Substitutions in a nanobody against toxin Y4kP

The target was toxin Y4kP from Terasakiella, possibly one domain of the protein: MQIIWLSSAQNDLRLIRDYIFTENPQAAKKVALRLLDKTKMLADMPEMGRSGRVNGTKELVFQDIPFIVVYQLTTEHIEVLRILHTSQKWPDEF

The starting binder was a 113-residue nanobody: QVQLQESGGGLVQAGGSLRLSCAASGNVRGLNVMGWYRQAPGKEREFVAAIDRSGTTNYADSVKGRFTISRDNAKNTVYLQMNSLKPEDTAVYYCASGGRKYWGQGTQVTVSS

In silico complex, binder last:
């Protein structure tokens, strides 16, 4: 199943990576790869995320990093909507 | 084409354990992630656990701490160790991969109280 990263999620990933990079370039790389690697699992197991806080979304949760990948599953593809920090307030809609 | 074959289901008392196996055959080279779904009577199919070739796992909240997924890449086989079983775990368990493309026929797990 195809994975489409919306511009909002691409921006989230870039900002997370850039923020961490100023303090720890190795950590920035590890976090970015961790986010990308688990998101790629969706292509084979699109329903593995938990039901999201925002109606109609699903969430990939990580035990080892403080981020959540928010995605939406359609009949044809997977749309990655946002990457949020676990301490952030969640919007009412994306 | 890929074929998935489940085994290891059965009847067990609450608190007991079972181990499910899923063997993949055919053109398995393109498969990275394999995993398990389950469907109880009158309920929608739900995700249980998944594992990729590198050993990265993901679990449904309802089974975390009780179920362990593992993988033998040489045998193209995935295992689901189910401990501390509850009547709520009663379902047909399906092995799946390739998005929604490849499914096993299912194996019944029944947990009696």
């Amino acid at each position: 199943m195809q994975i489409i990263w919306l511009s909002s999620a691409q921006n989230d990933l870039r900002l997370i990576r850039d923020y961490i990079f100023t303090e720890n370039p190795q950590a920035a790389k590890k976090v970015a790869l961790r986010l990308l690697d688990k998101t790629k699992m969706l292509a084979d197991m699109p329903e593995m995320g938990r039901s999201g806080r925002v109606n109609g979304t699903k969430e990939l949760v990580f035990q080892d990093i403080p981020f959540i990948v928010v995605y939406q599953l359609t009949t044809e593809h997977i749309e990655v909507l946002r990457i949020l920090h676990t301490s952030q307030k969640w919007p009412d809609e994306f | 084409q890929v074929q998935l074959q489940e085994s290891g289901g059965g009847l067990v008392q609450a608190g007991g354990s079972l181990r499910l196996s899923c063997a993949a055959s055919g053109n398995v080279r393109g498969l990275n992630v394999m995993g398990w779904y389950r469907q109880a009577p009158g309920k929608e199919r739900e995700f249980v656990a998944a594992i990729d070739r590198s050993g990265t796992t993901n679990y449904a909240d309802s089974v975390k701490g009780r179920f362990t997924i593992s993988r033998d890449n040489a045998k193209n086989t995935v295992y689901l160790q189910m401990n501390s079983l509850k009547p709520e775990d009663t379902a047909v368990y399906y092995c799946a991969s390739g998005g929604r493309k490849y499914w096993g026929q299912g194996t019944q797990v029944t947990v009696s109280s």

The site centered on the target's helical Lys38, Met41 and Asp44 and the following loop, which carries Met45, Glu47 and Met48, with Met1 and Leu73 nearby. It offered flexible, nonpolar methionines among charged side chains. All structures were computed, as was every verdict on whether a change strengthened, weakened or preserved binding. Residues are numbered sequentially along each chain, without an antibody numbering scheme.

The first variant was V33I+G98S+G99S. The binder's Val33, in CDR1, packed against the target's Met41, Asp44 and Met45 and made a backbone hydrogen bond to Asp44. In CDR3, Gly98 grazed the target's Ala43 and Asp44, while Gly99 bonded to them backbone to backbone. The variant was expected to be a weaker binder than the start. It had no reliable pose, and no single substitution could be blamed.

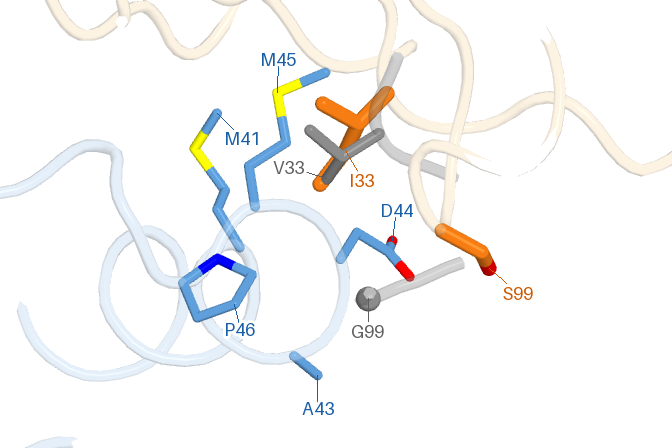
V33I and G99S near the target's Met41 and Ala43 to Pro46, with old side chains gray, new ones orange and target residues blue. Throughout, dashed lines are the polar contacts of just the one model drawn; the text counts only contacts that most of the models share.

V33F+D52W put aromatic rings at the binder's Val33 and at Asp52, a CDR2 residue that only brushed the target's Met41. Weaker binding was predicted. The complex could not be modelled with confidence, perhaps because two large rings crowded the surface around Met41.

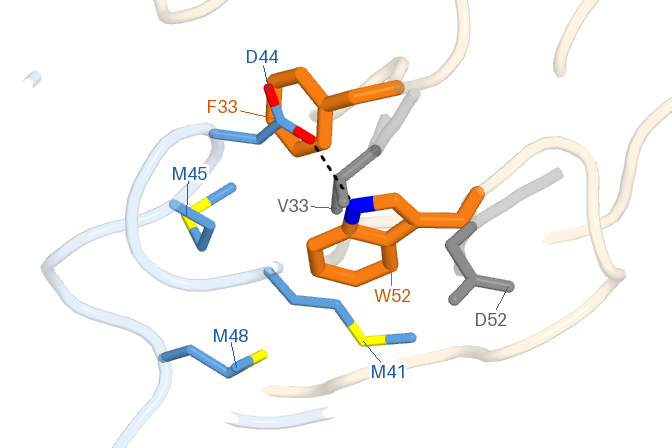
V33F and D52W beside the target's Met41, Asp44, Met45 and Met48.

In L31F+G35N+T57S, the binder's Leu31 (CDR1) had no stable contact, Gly35 (CDR1) lightly touched the target's Met45, and Thr57 (CDR2) lightly touched Lys38. This too was expected to be a weaker binder. No dependable pose emerged, and such faint original contacts explained little.

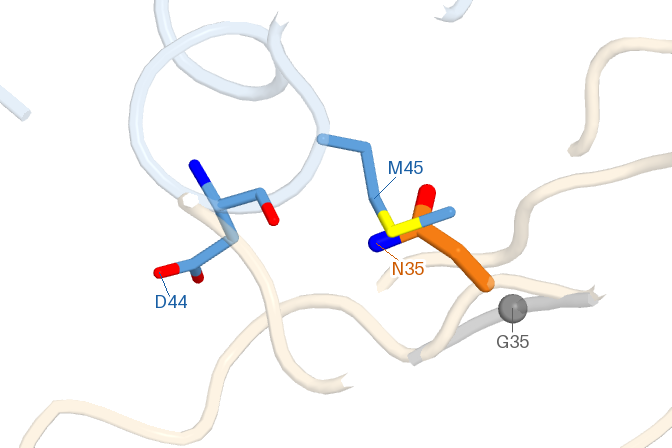
G35N near the target's Asp44 and Met45, with the variant laid onto the earlier design's pose.

R100L replaced a CDR3 arginine that lay against the target's Met1 and Leu73 and formed a salt bridge with Glu47. On its own, it lowered predicted binding and left the pose uncertain. Leucine is nonpolar but shorter and uncharged, so arginine's reach, its charge or both probably mattered.

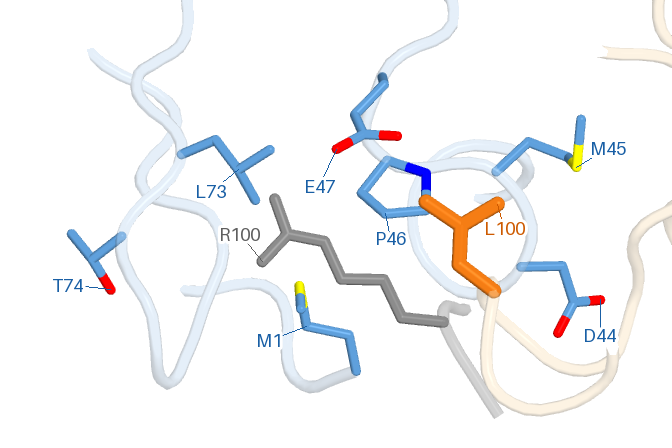
R100L among the target's Met1, Asp44 to Glu47 and Leu73, with the variant laid onto the earlier design's pose.

N32Y+A50S changed the binder's Asn32 (CDR1), which made a backbone hydrogen bond to the target's Asp44, and Ala50 (CDR2), which rested on Met45. The pair was expected to bind more weakly, and no trustworthy pose was found. A hydroxyl may suit the methionine less well than a bare methyl, though the tyrosine could equally have been responsible.

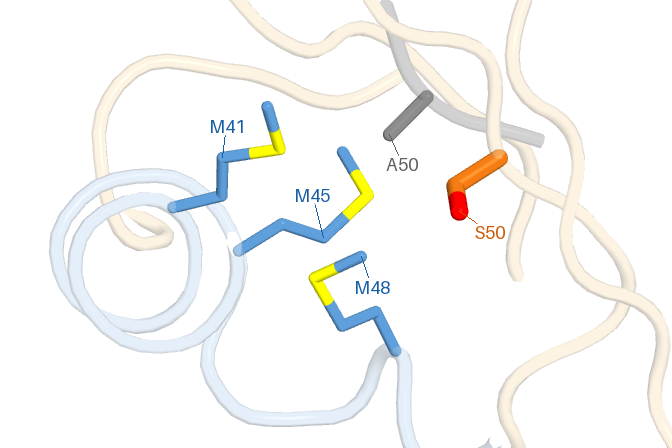
A50S facing the target's Met41, Met45 and Met48.

R29D+D52L+G99S reversed the charge of the binder's Arg29, a CDR1 residue with no lasting contact. It also altered Asp52, at the edge of the target's Met41, and Gly99, bonded to the backbone of Ala43 and Asp44. The prediction was again a weaker binder. Without a credible pose, the cause remained open.

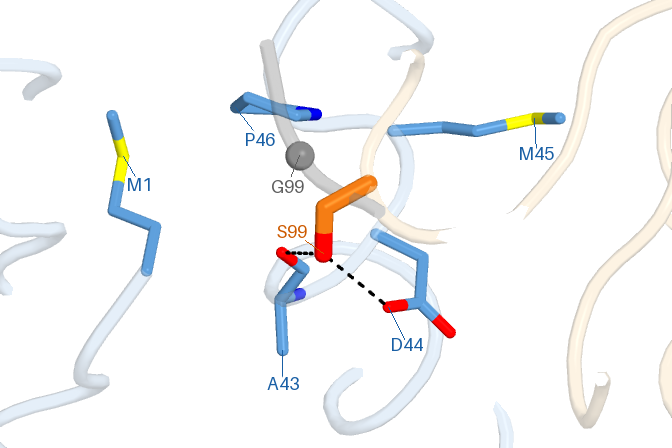
G99S near the target's Met1 and Ala43 to Pro46.

A50V enlarged the binder's alanine that sat against the target's Met45. Expected binding fell, and the model gave no firm placement. Since valine is also nonpolar, the likely difficulty was its branched bulk in a tight space.

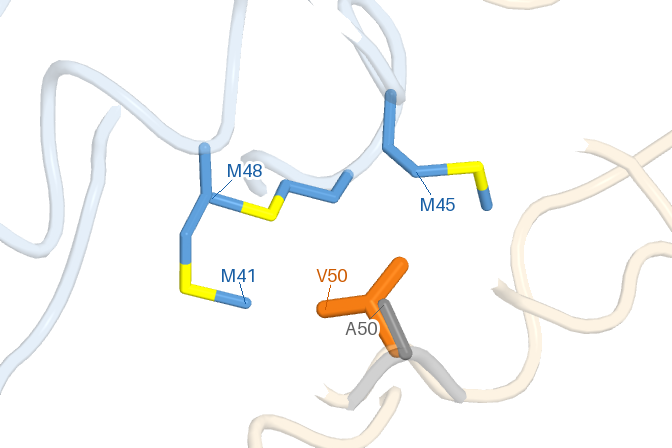
A50V beside the target's Met41, Met45 and Met48, with the variant laid onto the earlier design's pose.

L31I+N32L+G98A combined changes at the binder's Leu31, which had no regular partner, Asn32, with its backbone bond to the target's Asp44, and Gly98, which skimmed Ala43 and Asp44. The result was expected to be a weaker binder. Its pose was unresolved, and the three effects could not be separated.

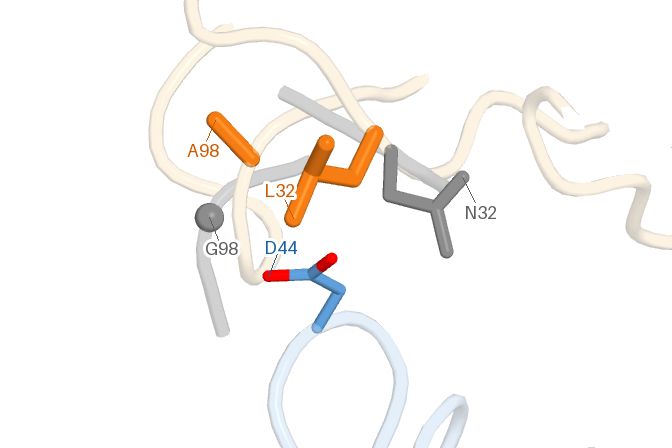
N32L and G98A around the target's Asp44.

G35V added a side chain where the binder's glycine had just reached the target's Met45. It weakened predicted binding and yielded no convincing pose. As with the earlier asparagine, there may have been no room for a side chain here. The starting sequence remained the best design so far.

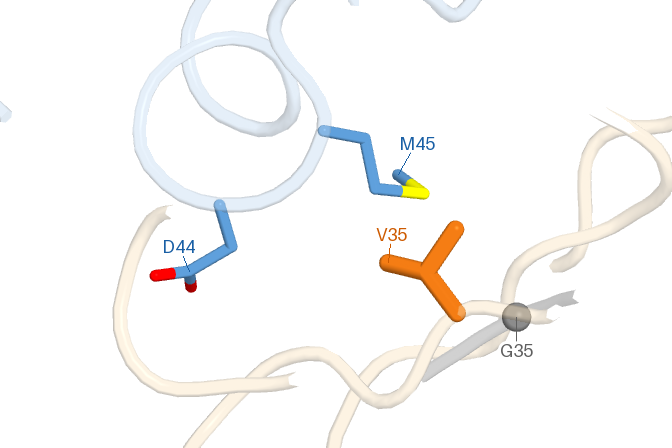
G35V next to the target's Asp44 and Met45.

D52S+T56I changed two CDR2 residues, Asp52 and Thr56, each in only marginal contact with the target's Met41. This variant was expected to be a stronger binder and became the best design so far. Ser52 now packed against Met41, and Ile56 against both Asp37 and Met41. Isoleucine plausibly covered the methionine better than threonine, while serine removed a charge beside it without the bulk of the tryptophan or leucine tried earlier. Neither substitution was tested alone.

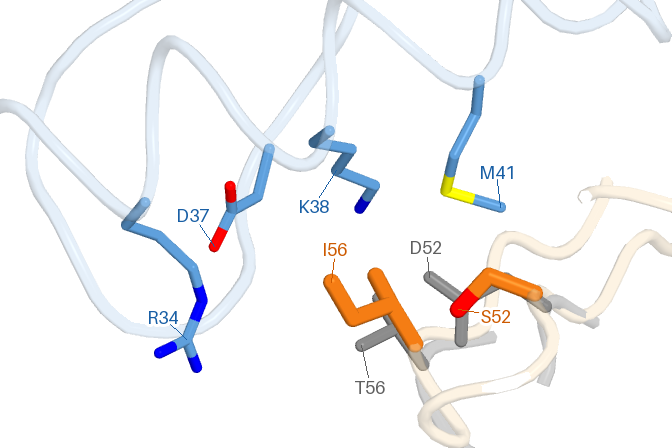
T56I and D52S with the target's Arg34, Asp37, Lys38 and Met41.

On that background, I56V+N58I+S97Y shortened the binder's Ile56, which lay on the target's Asp37 and Met41, and enlarged Ser97 (CDR3), which grazed Asp44 and Met45. It also replaced Asn58 (CDR2), which packed on Lys38 and Met48 and hydrogen-bonded to Lys38 and the Met48 backbone. A much weaker binder was expected, with no reliable pose. Isoleucine cannot make side-chain hydrogen bonds, a plausible cost, although reduced packing at 56 or crowding at 97 may have contributed.

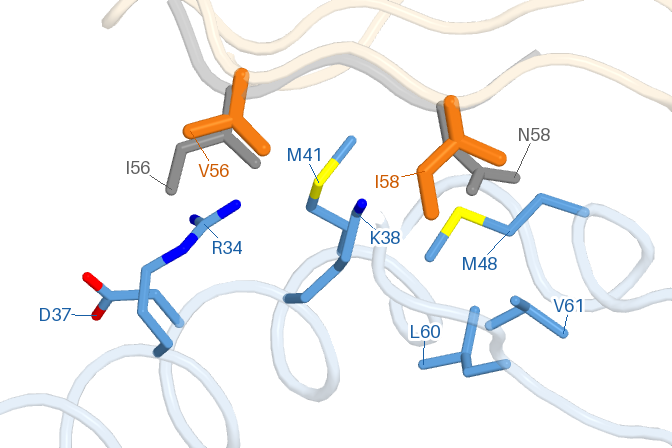
N58I and I56V near the target's Asp37, Lys38, Met41 and Met48.

G35L+A50L placed leucines at the binder's Gly35, which barely reached the target's Met45, and Ala50, which packed against it. Predicted binding dropped far below that of the best design so far, and the pose was indeterminate. Valine had been unfavorable at each position separately, so overfilling the space around Met45 was a reasonable inference.

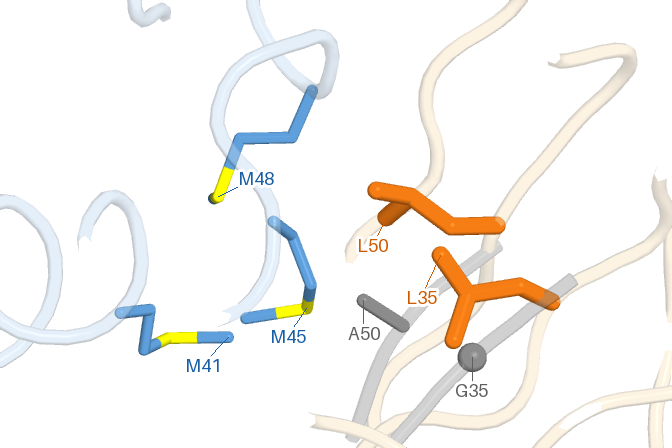
A50L and G35L facing the target's Met41, Met45 and Met48.

N32K exchanged the binder's asparagine whose backbone bonded to the target's Asp44. The variant was expected to bind about as well as the best design so far and was not kept. Lys32 made the same backbone bond, an interaction that needs no particular side chain.

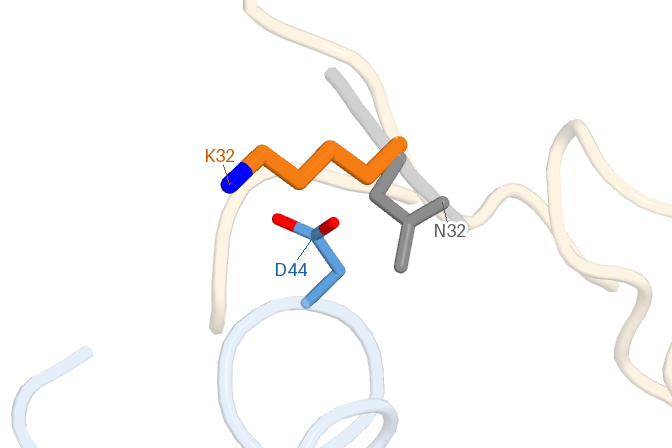
N32K beside the target's Asp44.

L31I+G98R+G99S was also built on the D52S+T56I design. There the binder's Leu31 brushed the target's Asp44, Gly98 brushed Ala43 and Asp44, and Gly99 held backbone bonds to both. The variant was expected to be a stronger binder, and all three substitutions were carried forward.

Ile31 had no steady contact, and Arg98 only grazed Asp44. Ser99 kept the backbone bond with Asp44 and hydrogen-bonded to the Ala43 backbone. Elsewhere, the binder's Ile56 gained packing on Lys38, while Asn32 lost its bond to Asp44, and Phe47 and Ala50 lost their packing on Met45. Arginine's charge may have suited the acidic loop, but it was never isolated. L31I and G99S had both appeared in variants predicted to be weaker, so their value may depend on accompanying changes.

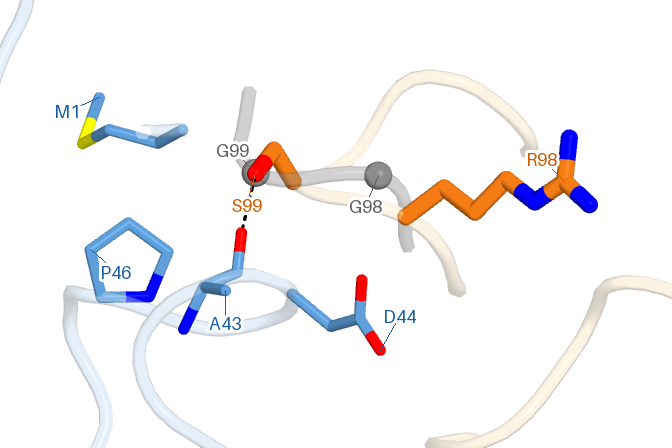
G99S and G98R near the target's Met1, Ala43, Asp44 and Pro46.

N32K was then tried on this new background, where the binder's Asn32 only just touched the target's Asp44. This time a stronger binder was expected, and the lysine was kept. Its contact with Asp44 was equally slight, so contacts did not explain the gain. Longer-range attraction to the aspartate was possible, but any such benefit depended on the background.

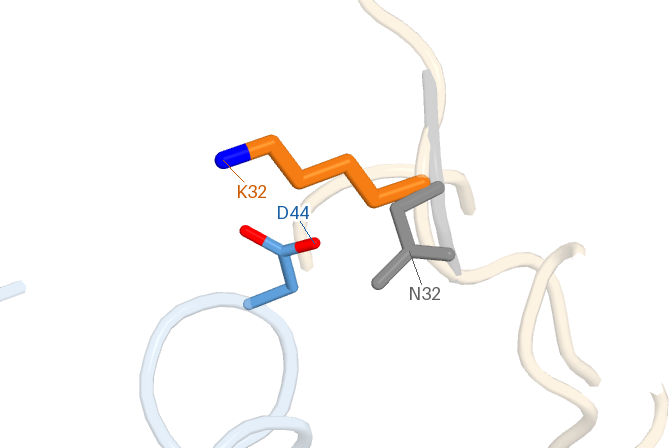
N32K and the target's Asp44.

R53K swapped one positive side chain for another at a CDR2 position with no consistent target contact. Expected binding was essentially unchanged, and the arginine stayed. The lysine found no steady partner either, as would fit a position outside the interface.

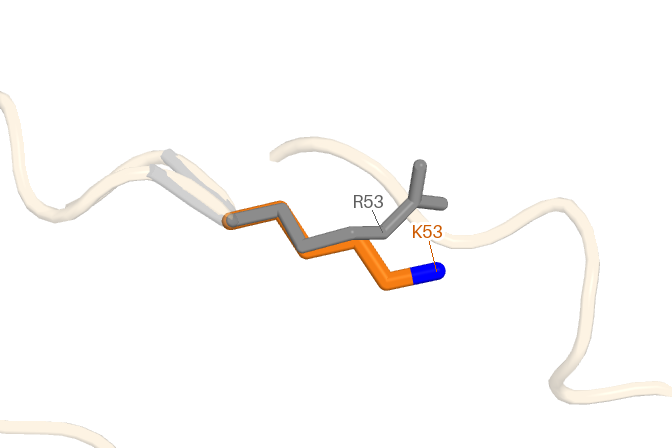
R53K, with no target residue close enough to be drawn.

The best design overall carried L31I+N32K+D52S+T56I+G98R+G99S. It had a confidently modelled interface and was expected to be a far stronger binder than the start: QVQLQESGGGLVQAGGSLRLSCAASGNVRGIKVMGWYRQAPGKEREFVAAISRSGITNYADSVKGRFTISRDNAKNTVYLQMNSLKPEDTAVYYCASRSRKYWGQGTQVTVSS

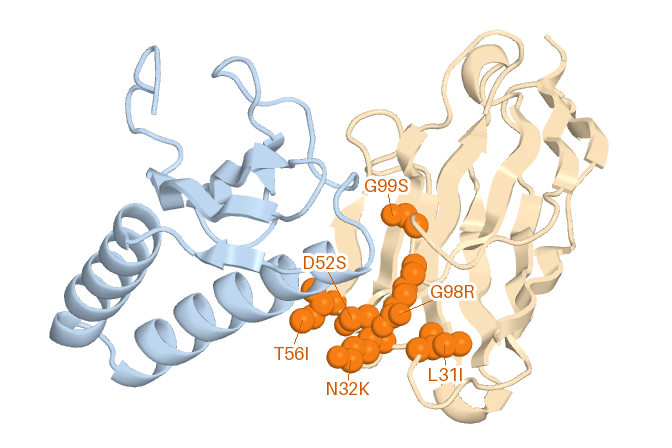
The whole final complex, with the target pale blue, the binder pale orange and side chains that differ from the start as orange spheres.

Against this target, the predictions favored compact side chains around the methionines. In the final model, the binder's Val33 covered the target's Met41, Asp44 and Met45 and kept its backbone bond to Asp44. A small, neutral Ser52 joined nonpolar Ile56 on Met41, with the isoleucine extending to Asp37 and Lys38. The binder's Asn58 supplied a polar amide to Lys38 and the Met48 backbone, and Thr57 added a backbone bond to Lys38. Framework aromatics also took part, Phe47 lying on Met48 and Tyr37 packing on Met45 while hydrogen-bonding to Glu47.

Along the target's acidic loop, the predictions favored polar and positive binder residues. Ser99 bonded to the Asp44 backbone and to Glu47 and packed on Met45, Arg98 lay against Asp44, and lysine helped at 32 once positions 31, 98 and 99 had changed. Arginine was preferred to leucine at 100, although in the final model it packed on Met1 without its original salt bridge.

The predictions argued most directly against added bulk at the binder's Gly35 and Ala50, and against leucine at 100. Larger residues at 33, 52 and 97, and the loss of the amide at 58, also call for caution, though they were tried only alongside other changes.